Designing a minibinder against the endoribonuclease YbeY

The target is YbeY from an Acidobacteriota bacterium, a member of a widely conserved bacterial enzyme family linked to ribosomal RNA maturation. The surface covered here has a greasy patch at its middle, a rim of small and aromatic residues on one side, and a cluster of acids and histidines on the other. The binder is a 94-residue minibinder made of helices joined by loops. The structures and the changes in binding described here are all computed by a model; none has been measured.

Target sequence: MTRTVDLLWDVEEEQPEHLLSTVFLEALESELNLVDWEVAVRVVSDEEMRRINKSFRSIDRITDVLSFPAALYNSAVCERRHLGDLLICWAQTLRQADKIGQAAAVEFRFLFLHGLLHLLGYDHENDRGEMMKVQAEIKKKLKRFFM

Starting binder sequence: MSEVKKRLIELLEEFYSTENKEEVVKKVEEYKKEIGKEMPVISHLSAPNLLEMLGFAYKDAGLPAEVAVDQLEELDKGGNEKVSELYKKLVKSS

Folding the sequences together gives this model.
Amino acid sequence: MTRTVDLLWDVEEEQPEHLLSTVFLEALESELNLVDWEVAVRVVSDEEMRRINKSFRSIDRITDVLSFPAALYNSAVCERRHLGDLLICWAQTLRQADKIGQAAAVEFRFLFLHGLLHLLGYDHENDRGEMMKVQAEIKKKLKRFFM
Amino acid sequence: MSEVKKRLIELLEEFYSTENKEEVVKKVEEYKKEIGKEMPVISHLSAPNLLEMLGFAYKDAGLPAEVAVDQLEELDKGGNEKVSELYKKLVKSS
Repeated sequence: MTRTVDLLWDVEEEQPEHLLSTVFLEALESELNLVDWEVAVRVVSDEEMRRINKSFRSIDRITDVLSFPAALYNSAVCERRHLGDLLICWAQTLRQADKIGQAAAVEFRFLFLHGLLHLLGYDHENDRGEMMKVQAEIKKKLKRFFM
Repeated sequence: MSEVKKRLIELLEEFYSTENKEEVVKKVEEYKKEIGKEMPVISHLSAPNLLEMLGFAYKDAGLPAEVAVDQLEELDKGGNEKVSELYKKLVKSS
């Protein structure tokens, strides 16, 4: 079994247990037909997310997740299965979870799924709903992790 | 020029002159603590993605390695319209 997620908890709040359990990641891997993949996840503050969003997108605002696909590892020169980086804002995750009455871990897994689909090349801003359809199908099939 | 920038230039040039790209990724990862002292915002990205950003400027845009590193530093400082526009396609949001 290959280590799939390298998660770095970069905020002052305590990391909850079992955000991205092996069982959850294996279920996602099966639904997305992934083999020997890895993702770097960095959990960041409001301040750091705002800075990064401004730097890369010229948008001086907090957002919940940013995805950085690794095109270098998709070339014929690099055979690594590093899909890219996800940055997830913990405080925004908490606010979104609270607003809809959802557990924080459930919202975190949803943001992870959303970001992962971007790393796989989905782009909801430029498709005809395919990303959102795939996302909804996975949430339904794996509802025990999203409820 | 700072030692961090000199080292990043060296690693970027090594990455594109070697067949063993994984060795350079490892060197960048080992150097991440020093990078973070000078470029704390951009150091949130993994070594592969830092090299992705540098490689995009260096190889895809055809800029000198020193300029690629200067752009990475500019991104760390909040970017500007020209630099941020160059890198927008490498980032997706919710």

On the target, F56, L66 and F68 form the greasy patch. Y73, A70, A76 and V77 lie on the rim, while D64, H114, H118, D123 and H124 make up the polar cluster. The binder reaches the patch with L45 from a loop, M53 from its third helix and V91 from its C-terminal tail. The tail's last residues, K92 to S94, run on into the polar cluster. H44 and S46 meet the target's R42, E48 and D85, and K21 and V25 on the second helix face the rim. Each round below tries one or two mutations on the template, the best design so far.

Round 1. M53F and V91N are made together, and the pair scores below the template. Binder residue 53 sits against the target's F56 and F68 before and after the change. V91 touches F56, R57, L66 and F68; N91 gives up L66 and gains hydrogen bonds to R57 and to the backbone of F56. A polar side chain probably suits this greasy spot less well, but the round cannot separate the two mutations. The template stays as it was.

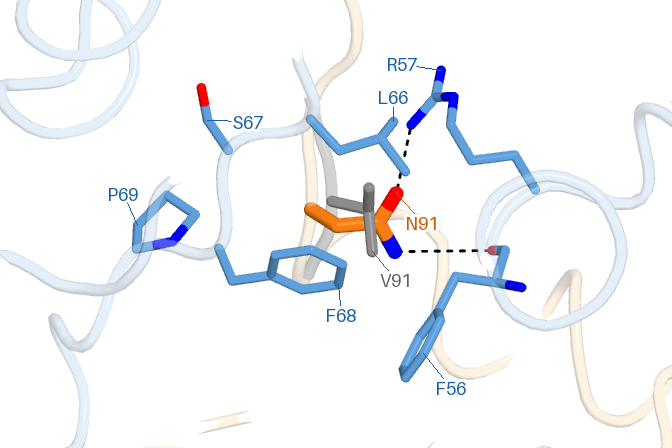
V91N in the binder's tail, with the old side chain in gray, the new one in orange and target residues including F56, R57, L66 and F68 in blue. These views use one predicted model apiece and draw its polar contacts as dashes; the text counts only contacts that most of the models share.

Round 2. V91A, on its own, is expected to reduce affinity. The binder's alanine still rests on the target's R57 and F68 but no longer reaches F56 or L66. The likely reason is size: alanine is too small to cover as much of the greasy patch as valine does. V91 is kept.

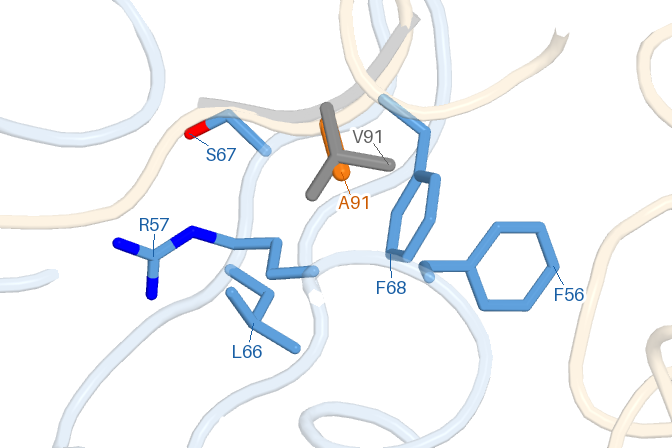
V91A beside target residues F56, R57, L66 and F68.

Round 3. Next comes S94I, at the very end of the binder, and it scores below the template. The serine's side chain hydrogen-bonds to the target's D64, while its backbone bonds to H114 and H124. Isoleucine packs against D64 and H114 instead, and only the backbone bond to H124 remains. A greasy side chain cannot hydrogen-bond to an acid, which may explain the loss. S94 stays.

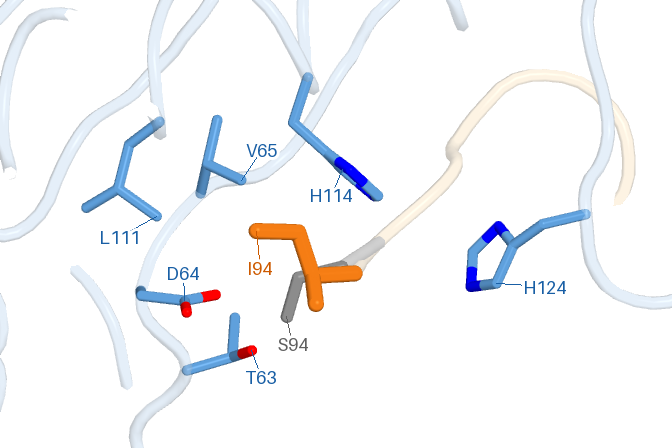
S94I at the end of the binder, near target residues D64, H114 and H124.

Round 4. S46R and P48E go in together, and they are expected to reduce affinity by a wide margin. In the template, S46 hydrogen-bonds to the target's D85, and P48 lies against Y73 and H82. With both mutations the model no longer places the binder reliably, so there are no new contacts to interpret. Crowding by the much larger side chains is one possible cause, though neither mutation can be singled out. Both are dropped.

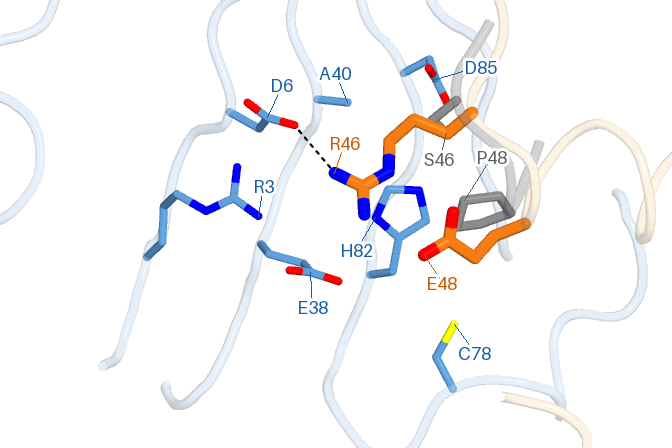
S46R and P48E, with target residues including H82 and D85.

Round 5. N49T, on the third helix, is expected to enhance affinity. The asparagine's side chain hydrogen-bonds to the backbone of the target's F68 and sits against D85. Threonine gives up the bond to F68 but hydrogen-bonds to D85. Nearby, the binder's L45 moves off D85 and onto F56 and L87, a more natural setting for a greasy side chain, and that may be part of the gain. T49 is carried forward into the template.

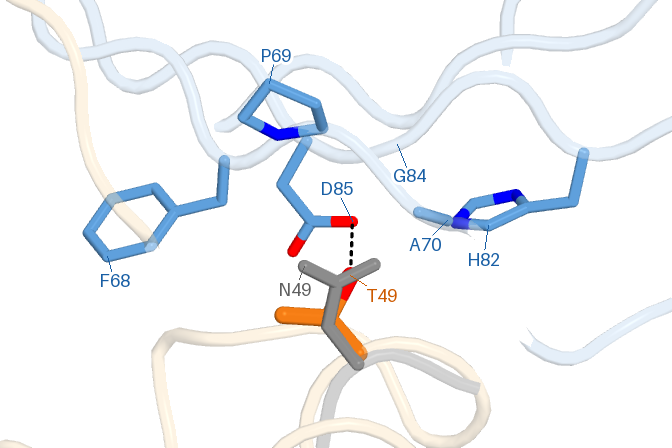
N49T facing target residues F68 and D85.

Round 6. Y16K and L51F form the next pair, which scores below the new template. Y16 only grazes the target's L72, and K16 has no lasting contact. Residue 51 does not touch the target in either form. Some contacts are lost elsewhere, including the one between the binder's L45 and the target's L87. Losing the tyrosine's aromatic surface may contribute, but the contacts give no firm explanation and the two mutations were not tested apart. Neither is kept.

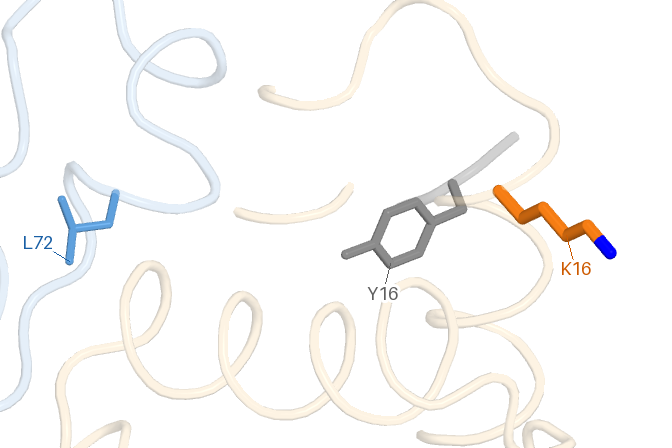
Y16K on the binder's first helix, near target residue L72.

Round 7. With L90S the design scores below the template. L90 makes only light contact with the target's S67, F68 and P69, and the serine loses even the touch on F68. Farther away, the binder's V25 comes off Y73 and V41 comes off R51. Serine is smaller and more polar than leucine, so it probably offers less to a greasy surface. L90 remains.

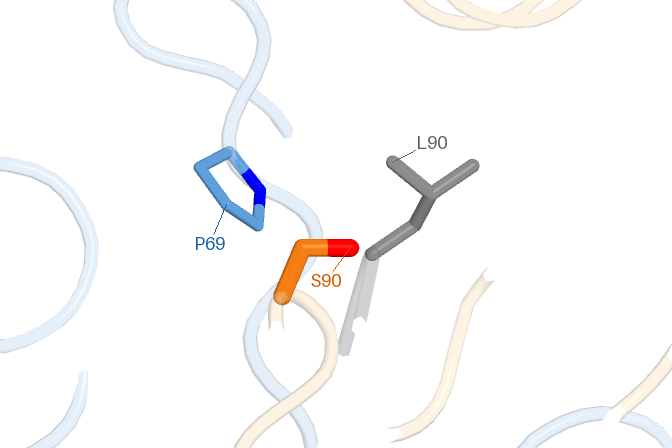
L90S next to target residue P69.

Round 8. L45V trims one greasy side chain to a shorter one, and it is expected to reduce affinity. The leucine spans F56, F68 and L87 on the target, whereas the valine keeps only F68. The shorter side chain probably leaves part of the patch uncovered. The template keeps L45.

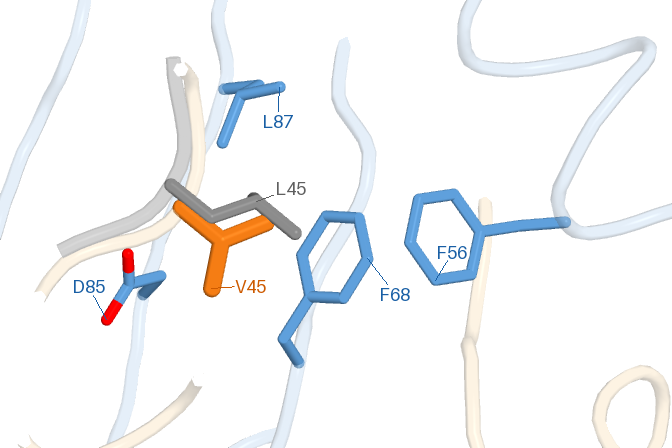
L45V against target residues F56, F68 and L87.

Round 9. K92V scores level with the template. The lysine forms a salt bridge with the target's D123, which valine cannot do. Valine still packs on H118 and adds P69, and the backbone pairing with S67 survives. The new greasy contact may roughly offset the lost charge pairing. With no gain to carry forward, K92 stays.

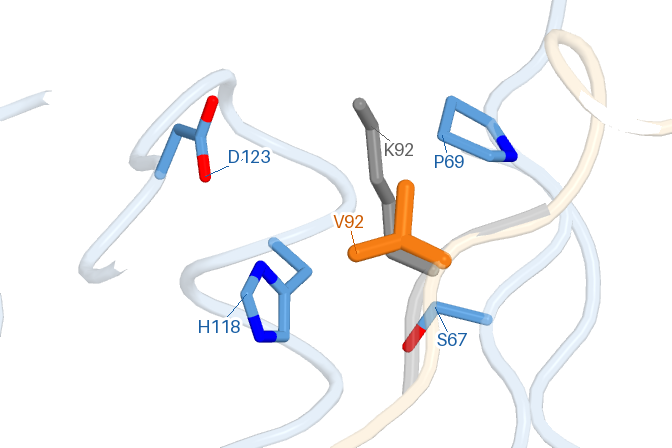
K92V near target residues S67, P69, H118 and D123.

Round 10. E52A is expected to enhance affinity, even though it removes contacts. The glutamate packs on the target's A70, A71 and L72 and hydrogen-bonds to the backbone of A71 and L72; the alanine touches only A70. The contact list does not explain the gain. One possibility is that holding a charged group against this mostly greasy stretch costs more than its hydrogen bonds return. A52 joins T49 in the template.

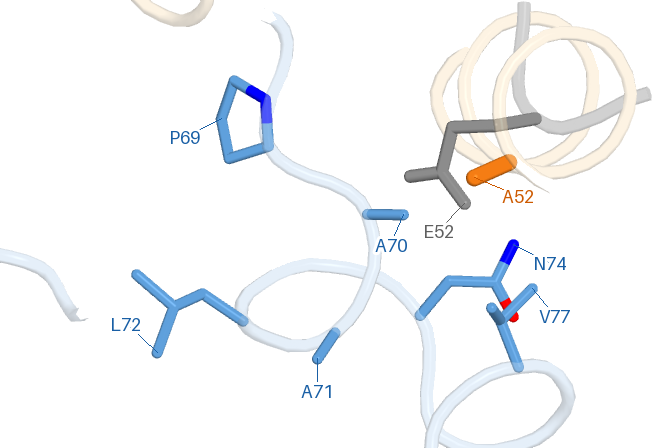
E52A on the third helix, beside target residues A70, A71 and L72.

Round 11. A52K is paired with S94V, and the result scores about level with the template. K52 stays on the target's A70 and gains a salt bridge with E79. At the tail, V94 loses the side-chain hydrogen bond to D64 and the backbone bond to H124, packing on D64 and V65 instead. The gain in charge pairing and the lost hydrogen bonds may cancel, but the pair cannot show that. A52 and S94 both stay.

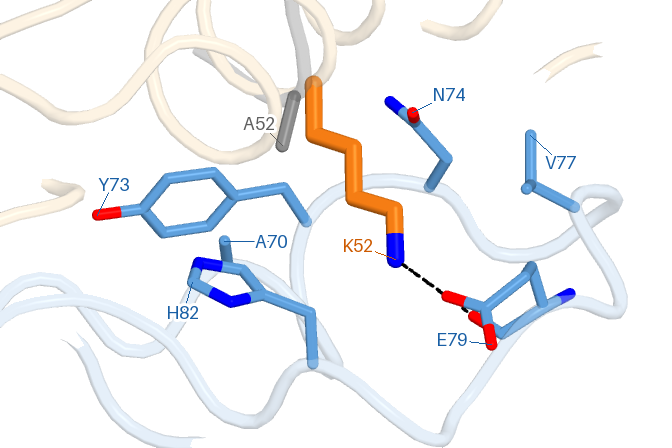
A52K reaching toward target residues A70, N74 and E79.

Round 12. A52I and G79K together score below the template. I52 touches more of the target than alanine does, adding N74 and C78 to A70. G79 only brushes S55, and K79 has no lasting contact. The extra contacts at 52 do not explain the drop, and either mutation could be responsible. The template is unchanged.

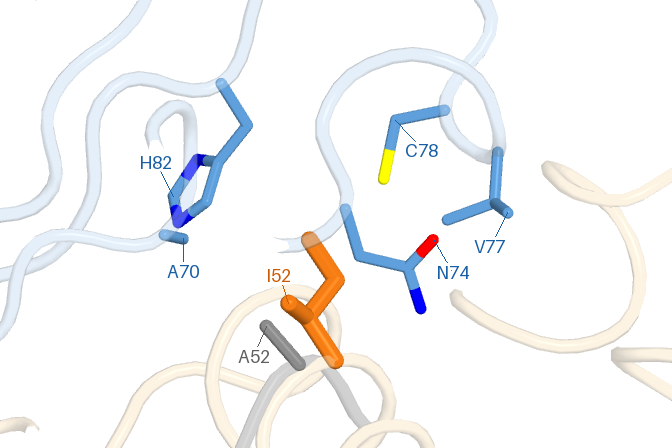
A52I beside target residues A70, N74 and C78.

Round 13. K21R and I42L, made together, are expected to enhance affinity. K21 packs on the target's A76, while R21's side chain hydrogen-bonds to the backbone of A76 and V77. At position 42, both isoleucine and leucine rest on F56. Arginine's extra capacity for hydrogen bonding may help, but the credit cannot be divided between the two. Both mutations are carried forward.

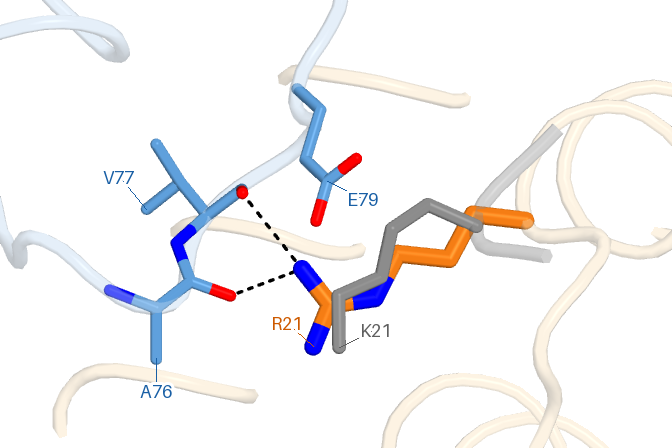
K21R on the second helix, at target residues A76 and V77.

Round 14. R21L leaves the predicted affinity about where it was. The leucine loses the hydrogen bonds to the backbone of A76 and V77 but packs on A76. Greasy contact may stand in for the lost bonds at this spot on the rim. The template keeps R21.

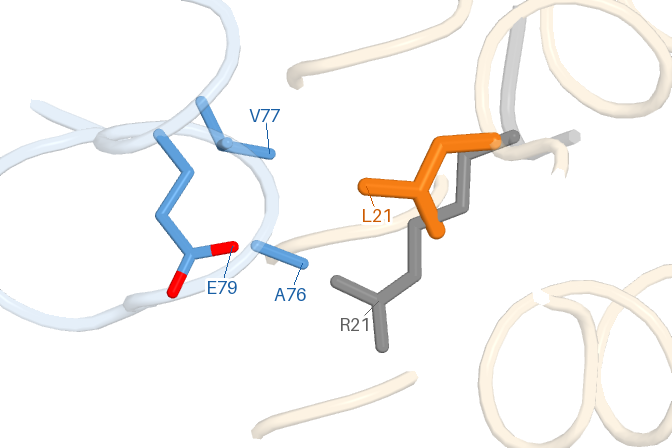
R21L at target residues A76 and V77.

Round 15. V91Y scores below the template. The tyrosine stays against the target's F56, R57 and F68 but loses L66, and the binder's M53 comes away from F68. The larger ring probably fits this spot less neatly than valine. V91 stays.

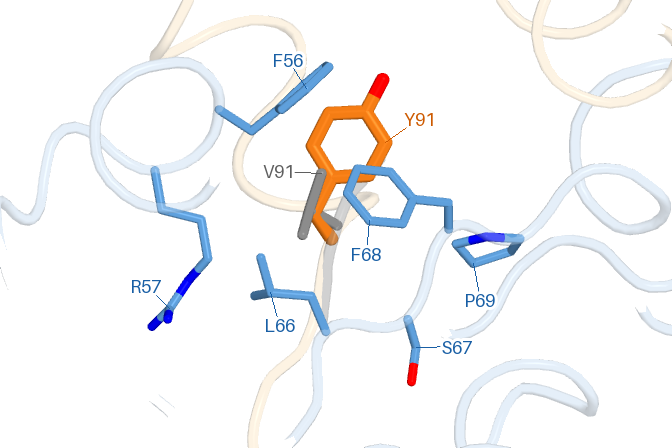
V91Y among target residues F56, R57, L66 and F68.

The best design therefore carries four mutations, K21R, I42L, N49T and E52A, and is predicted to bind far better than the starting design.

Final binder sequence: MSEVKKRLIELLEEFYSTENREEVVKKVEEYKKEIGKEMPVLSHLSAPTLLAMLGFAYKDAGLPAEVAVDQLEELDKGGNEKVSELYKKLVKSS

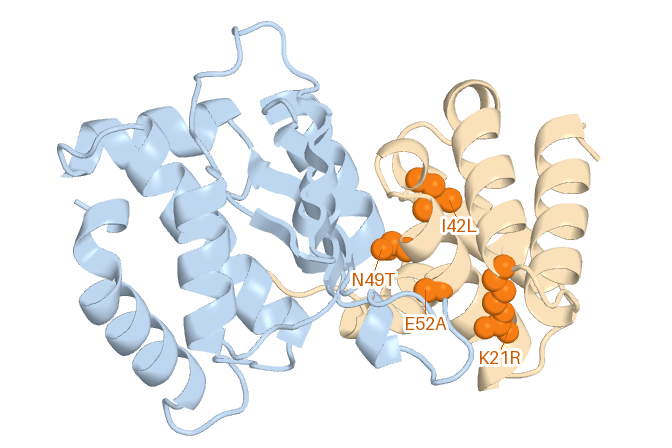
The whole final complex, with the target in pale blue, the binder in pale orange and the four mutated side chains, at 21, 42, 49 and 52, as orange spheres.

What does this target want from a binder? The predictions favor covering the patch of F56, L66 and F68 with greasy side chains of the right size. At 91, valine does better than alanine or tyrosine, and asparagine also fell short, though in a pair. At 45, leucine beats the shorter valine, and at 90 it beats serine.

Next to D85, the predictions favor threonine over asparagine at 49. Close by, arginine at 46 and glutamate at 48 are best avoided as a pair. At 52, facing A70, alanine beats glutamate; lysine only drew level and isoleucine fell behind, each alongside a second mutation.

At the polar end, serine at 94 is favored over isoleucine, in keeping with its hydrogen bond to D64, while valine there was tried only in a pair that drew level. Some positions are more forgiving: lysine and valine score alike at 92, as do arginine and leucine at 21. Leucine at 42 arrived together with R21, so its own share of the gain remains open.